# Antibody Fv variants against a polyketide cyclase/dehydrase

Target, polyketide cyclase/dehydrase: MEQATSQIPASPDAIRHALLDALSLPEWNEAFLSIDGPARPTVGTPYALRVRPGFTGTLVYTVIEPDRVEMEWDVPGFHETGSWTLGPTGRVTHAFAQTGPLATVLRPAYRGIAAVRLDRLANRLAQLTRAA

Starting Fv, numbered sequentially along each chain: VH: QVQLVQSGAEVKKPGASVKVSCKASGYIYPDDFINWVRQATGQGLEWMGWMLFALGITGYAQKFQGRVTMTRNTSISTAYMELSSLRSEDTAVYYCARAFYGILDPESGGMDVWGQGTTVTVSS VL: QSVLTQPPSVSAAPGQKVTISCSGSSSKSGRLLVYWYQQLPGTAPKLLIYSNSKRASGIPDRFSGSKSGTSATLGITGLQTGDEADYYCGTEEDSNDDAYVFGGGTKLTVL

Structure prediction before any mutation:
């Protein structure tokens, strides 16, 4: 399991909204090429996912709470479970675990990716704030 | 540096199958993909599919789904592409190509090493 | 099925500059990576440009790539007669079952 914590200069509500905007996840998660499904996520609803460099898979939200969002996703040979825990002042902890033979092949490339994902989320939120 | 050497030309009748081999000399990284691309005379490049070499995980182009099978033998660093139910429009040069594709977020290097091509002729 | 559109041919004199366009139909192509390949007569394709704008090893800097939205461009300056070839763009697909697609190709003639 990897994890990282970052202070994101955005409201907890704005951070949570970005995590729950499933159809926009590819805008800041570089692993995702595209995602399709309902605009509003509910727990257990599968999303059709395409992952770099072109794997087809599934993403599901598993927890949707005011201070916590969890999701998991699969491609052939790879399964990830992940969580995003939101503090009241924009402190965010992201943790994930990966299983399967493809995850074993990818382990060196995934070192430190939790912090990278947090940086990309912060950049996405900064873009949305300026556009607003 | 890797080099890819393909099997020799094939002549087949309609309805037959062909299996083309692609042997790598040099190091194949665990996250390298072997692509198969074909080109009919005077035509453009057509992607057929890829295989993650270390694990044998494949992705086929929709046009070839059900007719193409990609496999490998890691002990001799060789990939294979088999195309079944051949017809005259399958006459083409078939290339294998190594690619590094970033999984998750690394940069992708594209198809940077190509085999010499294997001519497959399907004639009545 | 997505299509990458390239002009079927372009031509220019030695020493001149030429550009070759590659355009797709997907609004998400801004996140897709574009690759350019050169195919000299009778040879296998050769990678020129990867990840939109990065030159492959050994490719001279008179070859350049750029991308804006759903459109990508290969630029060649200081044209030489040895540049006469077919040029293909390729990209990852995000809107169908295929992981990769090539453009139709552009024949470059150096006069």

None of these binders was made or assayed; all structures and binding effects are predictions.

Mutant 1. The replacement was VL Lys28 to Val, in CDR-L1, where the lysine had only grazed target Ser34. Predicted binding was essentially unchanged, and the starting design remained the incumbent. The valine made no lasting contact, although VL Arg31 gained a hydrogen bond to the backbone of target Phe32. The lysine appeared to contribute little.

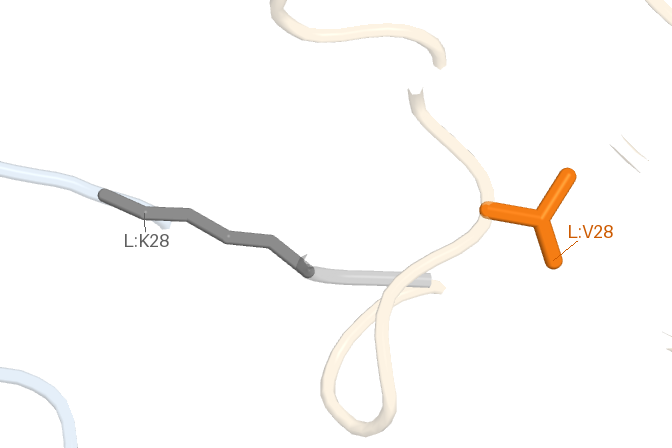
VL Lys28 to Val, with the old side chain in gray overlaid on the new in orange; target residues, blue in the close-ups, are too distant to appear here. Here and below, any dashes link polar atoms that lie close in one sampled model; only those that persist from model to model count as bonds in the text.

Mutant 2. VL Glu92 to Arg reversed the charge of a CDR-L3 residue that had formed a salt bridge with target Arg52. The mutant came out far behind in the prediction and was dropped. No reliable bound pose emerged. The likely cause was that an attractive charge pair had become two mutually repelling arginines.

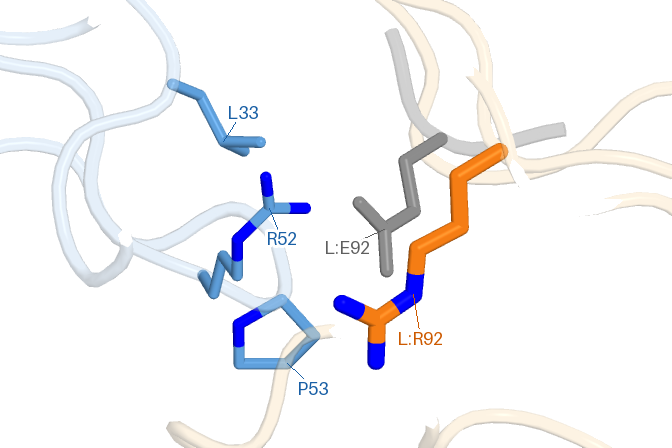
VL Glu92 to Arg, with target Leu33, Arg52 and Pro53.

Mutant 3. VH Leu104 to Lys changed a CDR-H3 residue that had rested against target Trp73 and Tyr110. It was predicted to strengthen binding, and the mutant became the incumbent. The lysine hydrogen-bonded to the backbone of target Arg111 and lay along Ile113, while neighboring VH Ile103 shifted from target Leu106 to Ala109. Lysine probably suited this spot because its hydrocarbon stem could cover nonpolar surface while its amine reached a backbone carbonyl.

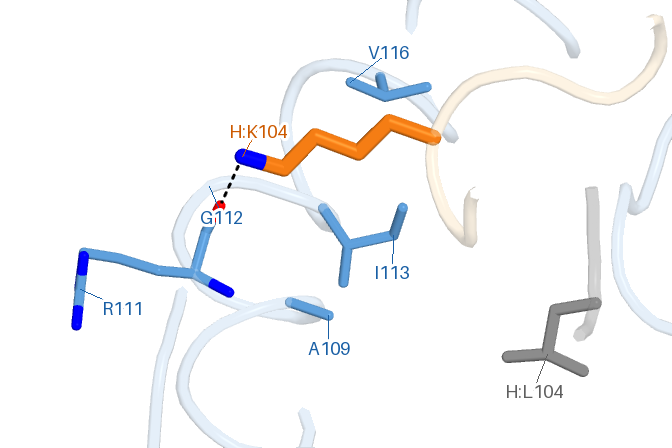
VH Leu104 to Lys, old binder overlaid on the new pose, with target Arg111, Ile113 and Val116.

Mutant 4. VH Gly109 to Arg in CDR-H3 was paired with VL Leu33 to Tyr in CDR-L1. Both old residues had only brushed target Arg52. The pair was computed to be favorable and was carried forward. The arginine formed a salt bridge with target Glu30 and lay against Arg52 despite their like charges, whereas the tyrosine just reached Glu30. VH Tyr101 also gained a hydrogen bond to the backbone of target Arg52. The salt bridge was a plausible source of the gain, but neither replacement was tried alone.

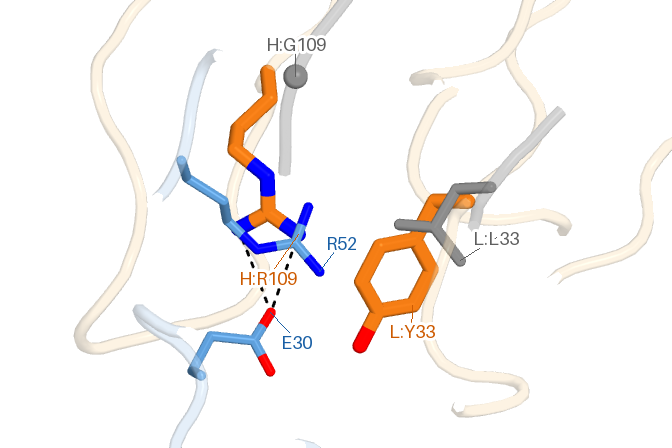
VH Gly109 to Arg and VL Leu33 to Tyr, with target Glu30 and Arg52.

Mutant 5. VH Phe100 to Gly in CDR-H3 came with VL Ser53 to Asn in CDR-L2. Neither old residue had been in consistent contact with the target. This mutant came out ahead in the prediction and took over as the incumbent. The new residues also stayed clear of the target, so the contacts did not explain the gain.

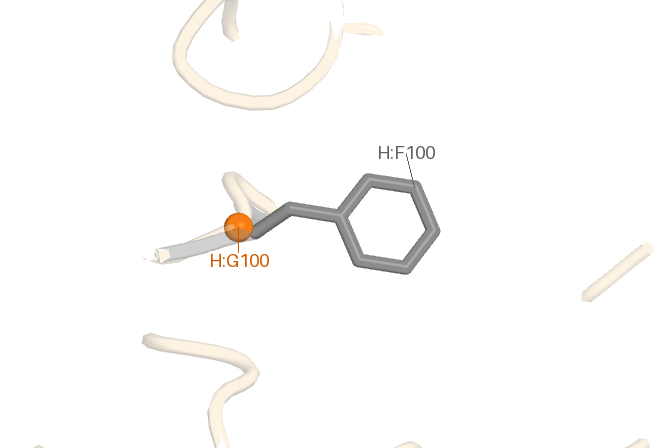
VH Phe100 to Gly, with no target residue near enough to show.

Mutant 6. The replacements were VH Tyr101 to Trp in CDR-H3 and VL Asn96 to Met in CDR-L3. The tyrosine had nestled among target Arg52, Pro53, Leu106 and Tyr110, hydrogen-bonding to Tyr110 and the Arg52 backbone. The asparagine's backbone had bonded to target Arg50. Together the replacements were predicted to weaken binding greatly, and the incumbent stayed. The tryptophan reached target Phe55 and Leu102, and the methionine met Gly54 and Phe55, but neither kept the old hydrogen bonds. Added nonpolar contact apparently could not make up for them.

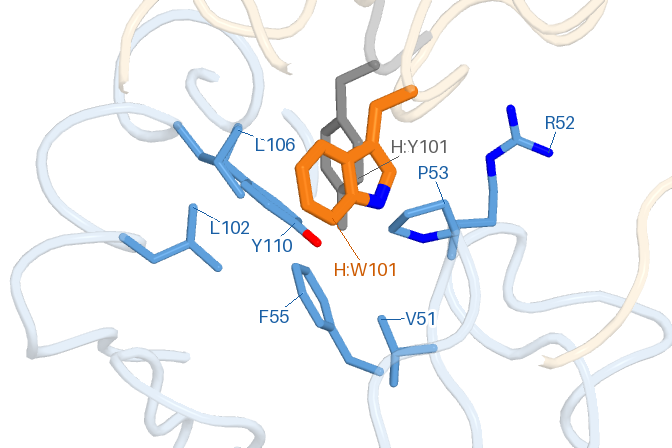
VH Tyr101 to Trp, with target Arg52, Pro53, Phe55, Leu102, Leu106 and Tyr110.

Mutant 7. VL Glu93 to Tyr altered a CDR-L3 residue in marginal contact with target Leu33 and Arg50. The mutant finished about level with the incumbent in the prediction and was not kept. The tyrosine found no stable partner. Unlike the adjacent VL Glu92, this glutamate had formed no salt bridge, which may be why its charge was dispensable.

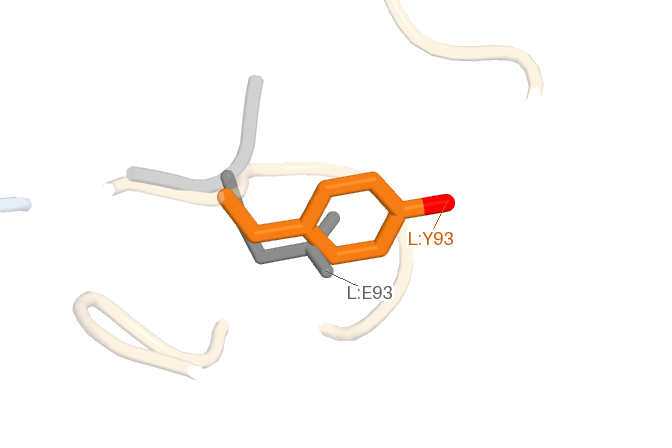
VL Glu93 to Tyr, with no target residue within drawing distance.

Mutant 8. VL Asn96 to Tyr changed the CDR-L3 residue whose backbone had hydrogen-bonded to target Arg50. It was predicted to be harmless but no real help, so the incumbent stood. The tyrosine preserved that bond, presumably because a main-chain contact can survive a new side chain as long as the loop keeps its shape.

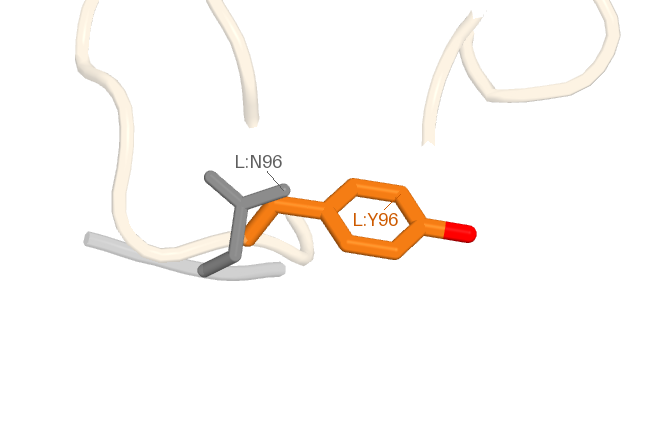
VL Asn96 to Tyr, with no target residue close enough to draw.

Mutant 9. VL Glu92 to Met and VL Asn96 to Trp were combined in CDR-L3. The old residues had supplied, respectively, the salt bridge to target Arg52 and a backbone hydrogen bond to Arg50. The combination was computed to be highly unfavorable and was discarded. The methionine lay against target Arg52 and Pro53 with no charge to offer, and the tryptophan only skimmed Arg50 and Thr56. Loss of the salt bridge was a likely cause, in line with mutant 2, though the tryptophan may have added to the cost.

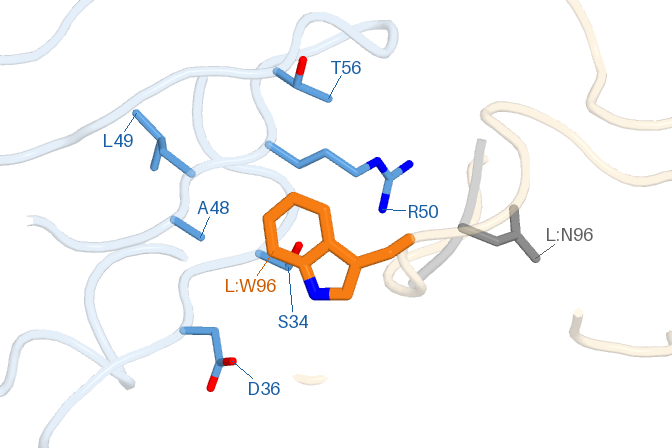
VL Asn96 to Trp, with target Ser34, Asp36, Arg50 and Thr56.

Mutant 10. VH Trp50 to Val in CDR-H2 accompanied VL Ala99 to Phe in CDR-L3. The tryptophan had covered target Pro53, Gly54 and Phe55, while the alanine had scarcely reached Pro53. The pair was predicted to boost binding and entered the incumbent. The valine retained contact with target Pro53, and the phenylalanine spread across Leu33, Arg50, Pro53, Gly54 and Phe55. In effect, the aromatic ring over this target loop now came from VL. The smaller valine may have made room for it, although their contributions were not separated.

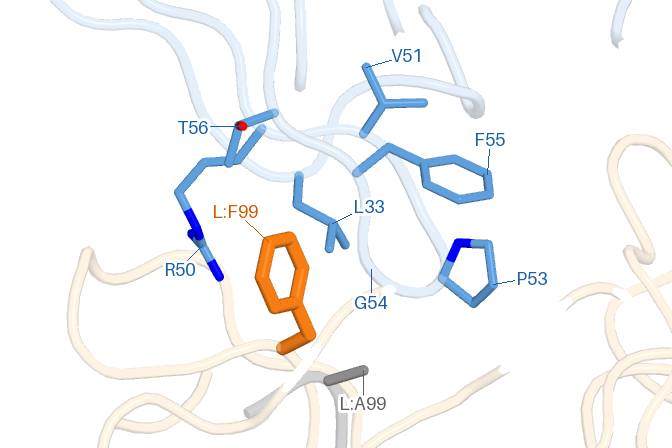
VL Ala99 to Phe, with target Leu33, Arg50, Pro53, Gly54 and Phe55.

Mutant 11. VH Phe33 to Tyr added a hydroxyl to a CDR-H1 ring that had sat against target Pro53 and Phe55. The replacement was predicted to diminish binding and was not adopted. The tyrosine touched the same residues, so the contacts offered no explanation. One possibility was the cost of burying a polar group in nonpolar surroundings without a partner.

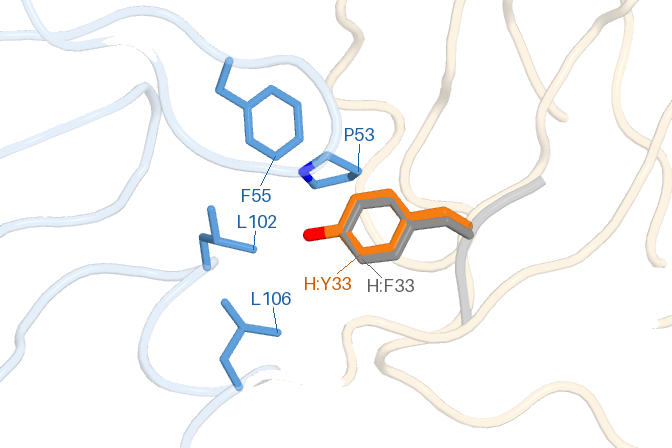
VH Phe33 to Tyr, with target Pro53, Phe55, Leu102 and Leu106.

Mutant 12. VH Gly59 to Ile in CDR-H2 was made alongside VH Arg109 to Thr in CDR-H3. The glycine had lightly touched target Gly54, and the arginine had paired with Glu30 and leaned on Arg52. In the prediction this mutant fell far behind the incumbent, which was retained. The threonine made no persistent contact. The isoleucine pressed on target Pro53, Gly54 and Phe55, while VH Phe33 lost target Phe55 and VH Tyr101 lost target Pro53. The missing salt bridge, crowding at the loop, or both could have been responsible.

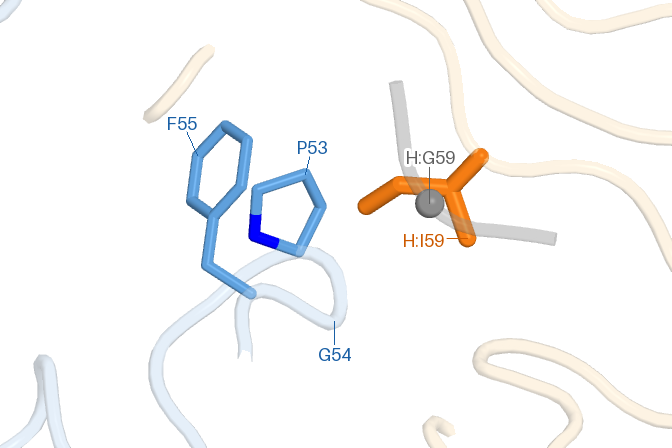
VH Gly59 to Ile, with target Pro53, Gly54 and Phe55.

Mutant 13. VL Phe99 to Arg exchanged the CDR-L3 ring that had spanned target Leu33, Arg50 and Pro53 through Phe55. It was predicted to be very harmful, and the phenylalanine stayed. The arginine held only target Gly54, touching it and hydrogen-bonding to its backbone. Neither this bond nor a new one between VL Tyr33 and target Glu30 seemed able to replace broad aromatic packing.

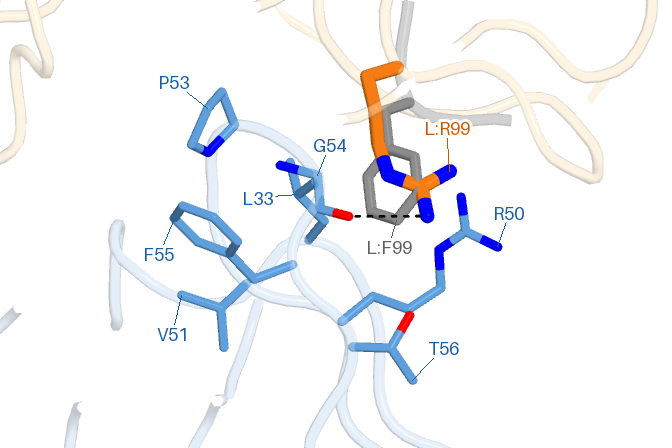
VL Phe99 to Arg, with target Leu33, Arg50, Pro53, Gly54 and Phe55.

Mutant 14. VH Leu52 to Trp enlarged a CDR-H2 residue that had made only glancing contact with target Leu102 and Val105. Binding was predicted to weaken sharply, leaving the incumbent in place. The tryptophan contacted target Pro53, Phe55, Leu102 and Leu106, but VH Phe33, Leu55 and Tyr101 lost their respective contacts with target Phe55, Pro101 and Pro53. The large ring probably displaced neighbors that already fitted well, a pattern also seen in mutant 12.

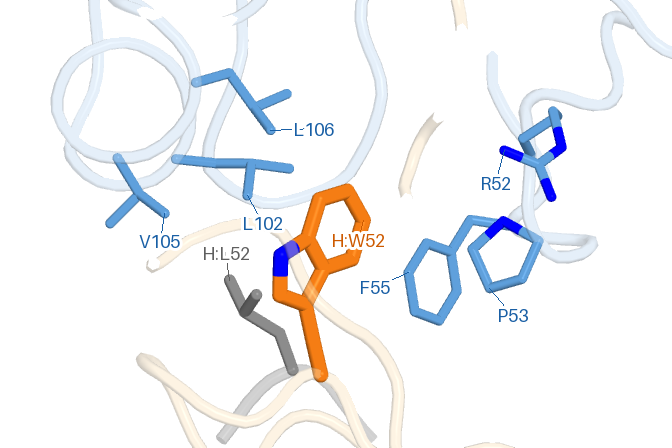
VH Leu52 to Trp, with target Pro53, Phe55, Leu102, Val105 and Leu106.

Mutant 15. VL Ser95 to Ala and VL Phe99 to Pro both lay in CDR-L3. The serine's backbone had hydrogen-bonded to target Arg50, and the phenylalanine had covered Leu33, Arg50 and Pro53 through Phe55. The mutant was computed to be strongly unfavorable and was set aside. The proline reached only target Pro53 and Gly54, and the alanine had no steady partner. The backbone bond from VL Asp98 to target Arg50 gave way to one from VL Asp97. Losing the ring plausibly mattered, as in mutant 13, and the pair may also have reshaped the loop.

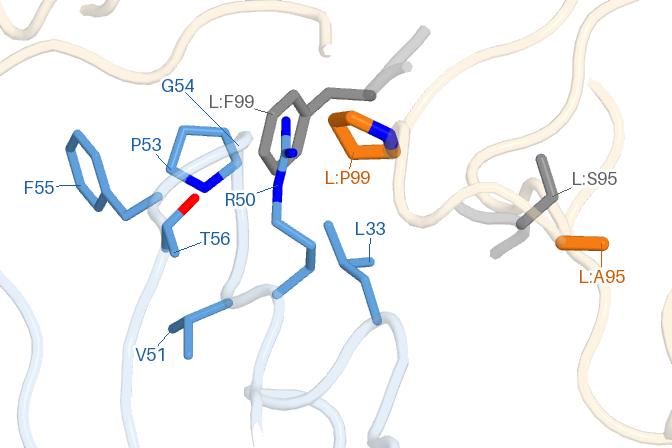
VL Phe99 to Pro and VL Ser95 to Ala, with target Leu33, Arg50, Pro53, Gly54 and Phe55.

Mutant 16. VH Phe33 to Met in CDR-H1 was joined by VL Glu92 to Trp in CDR-L3. The phenylalanine had touched target Pro53 and Phe55, and the glutamate had lain against target Leu33 while forming its salt bridge with Arg52. The pair was predicted to diminish binding severely and was not kept. Each new residue contacted only target Pro53, and VH Tyr101 lost its hydrogen bond to target Tyr110. The lost charge pair and the reduced packing probably both counted.

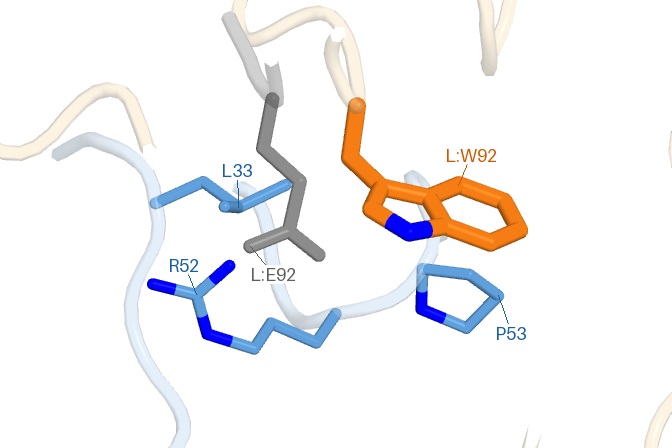
VL Glu92 to Trp, with target Leu33, Arg52 and Pro53.

The best design overall was mutant 10, which came out far ahead of the start in the prediction and had a confidently modelled interface. In VH it carried Trp50 to Val, Phe100 to Gly, Leu104 to Lys and Gly109 to Arg. In VL it carried Leu33 to Tyr, Ser53 to Asn and Ala99 to Phe.

Final Fv: VH: QVQLVQSGAEVKKPGASVKVSCKASGYIYPDDFINWVRQATGQGLEWMGVMLFALGITGYAQKFQGRVTMTRNTSISTAYMELSSLRSEDTAVYYCARAGYGIKDPESRGMDVWGQGTTVTVSS VL: QSVLTQPPSVSAAPGQKVTISCSGSSSKSGRLYVYWYQQLPGTAPKLLIYSNNKRASGIPDRFSGSKSGTSATLGITGLQTGDEADYYCGTEEDSNDDFYVFGGGTKLTVL

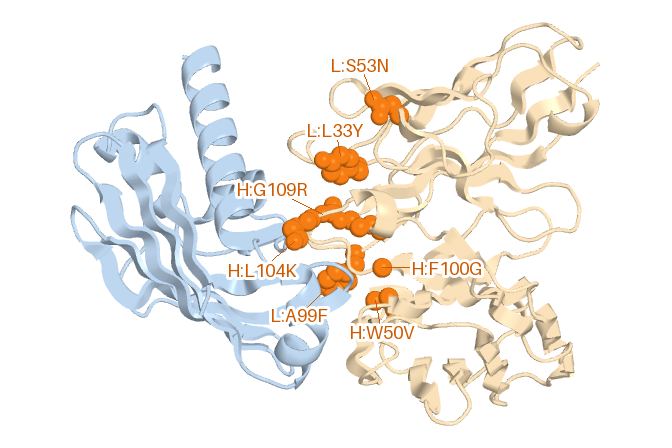
The final complex, with the target in pale blue, the binder in pale orange and the side chains that differ from the start as orange spheres.

The predictions favored a binder that enclosed the target loop from Arg52 to Phe55 with well-fitted aromatic rings: Phe at VH 33, Tyr at VH 101 and Phe at VL 99, the last together with a small Val at VH 50. VH Leu55 and Ile57 extended this nonpolar surface toward target Leu102. Around that core, the predictions favored charges with specific partners: Glu at VL 92 for target Arg52, Lys at VH 104 for the backbone of target Arg111 and, on the evidence of paired replacements only, Arg at VH 109 for target Glu30.

VL 28, 93 and 96 each tolerated the single replacement tried there, without gain. The predictions argued against removing the acid at VL 92 or the ring at VL 99, adding a hydroxyl at VH 33, and adding bulk at VH 52 or, less certainly, at VH 59 and 101. New contacts tended not to improve predicted binding when they came at the expense of the fit around target Pro53 and Phe55.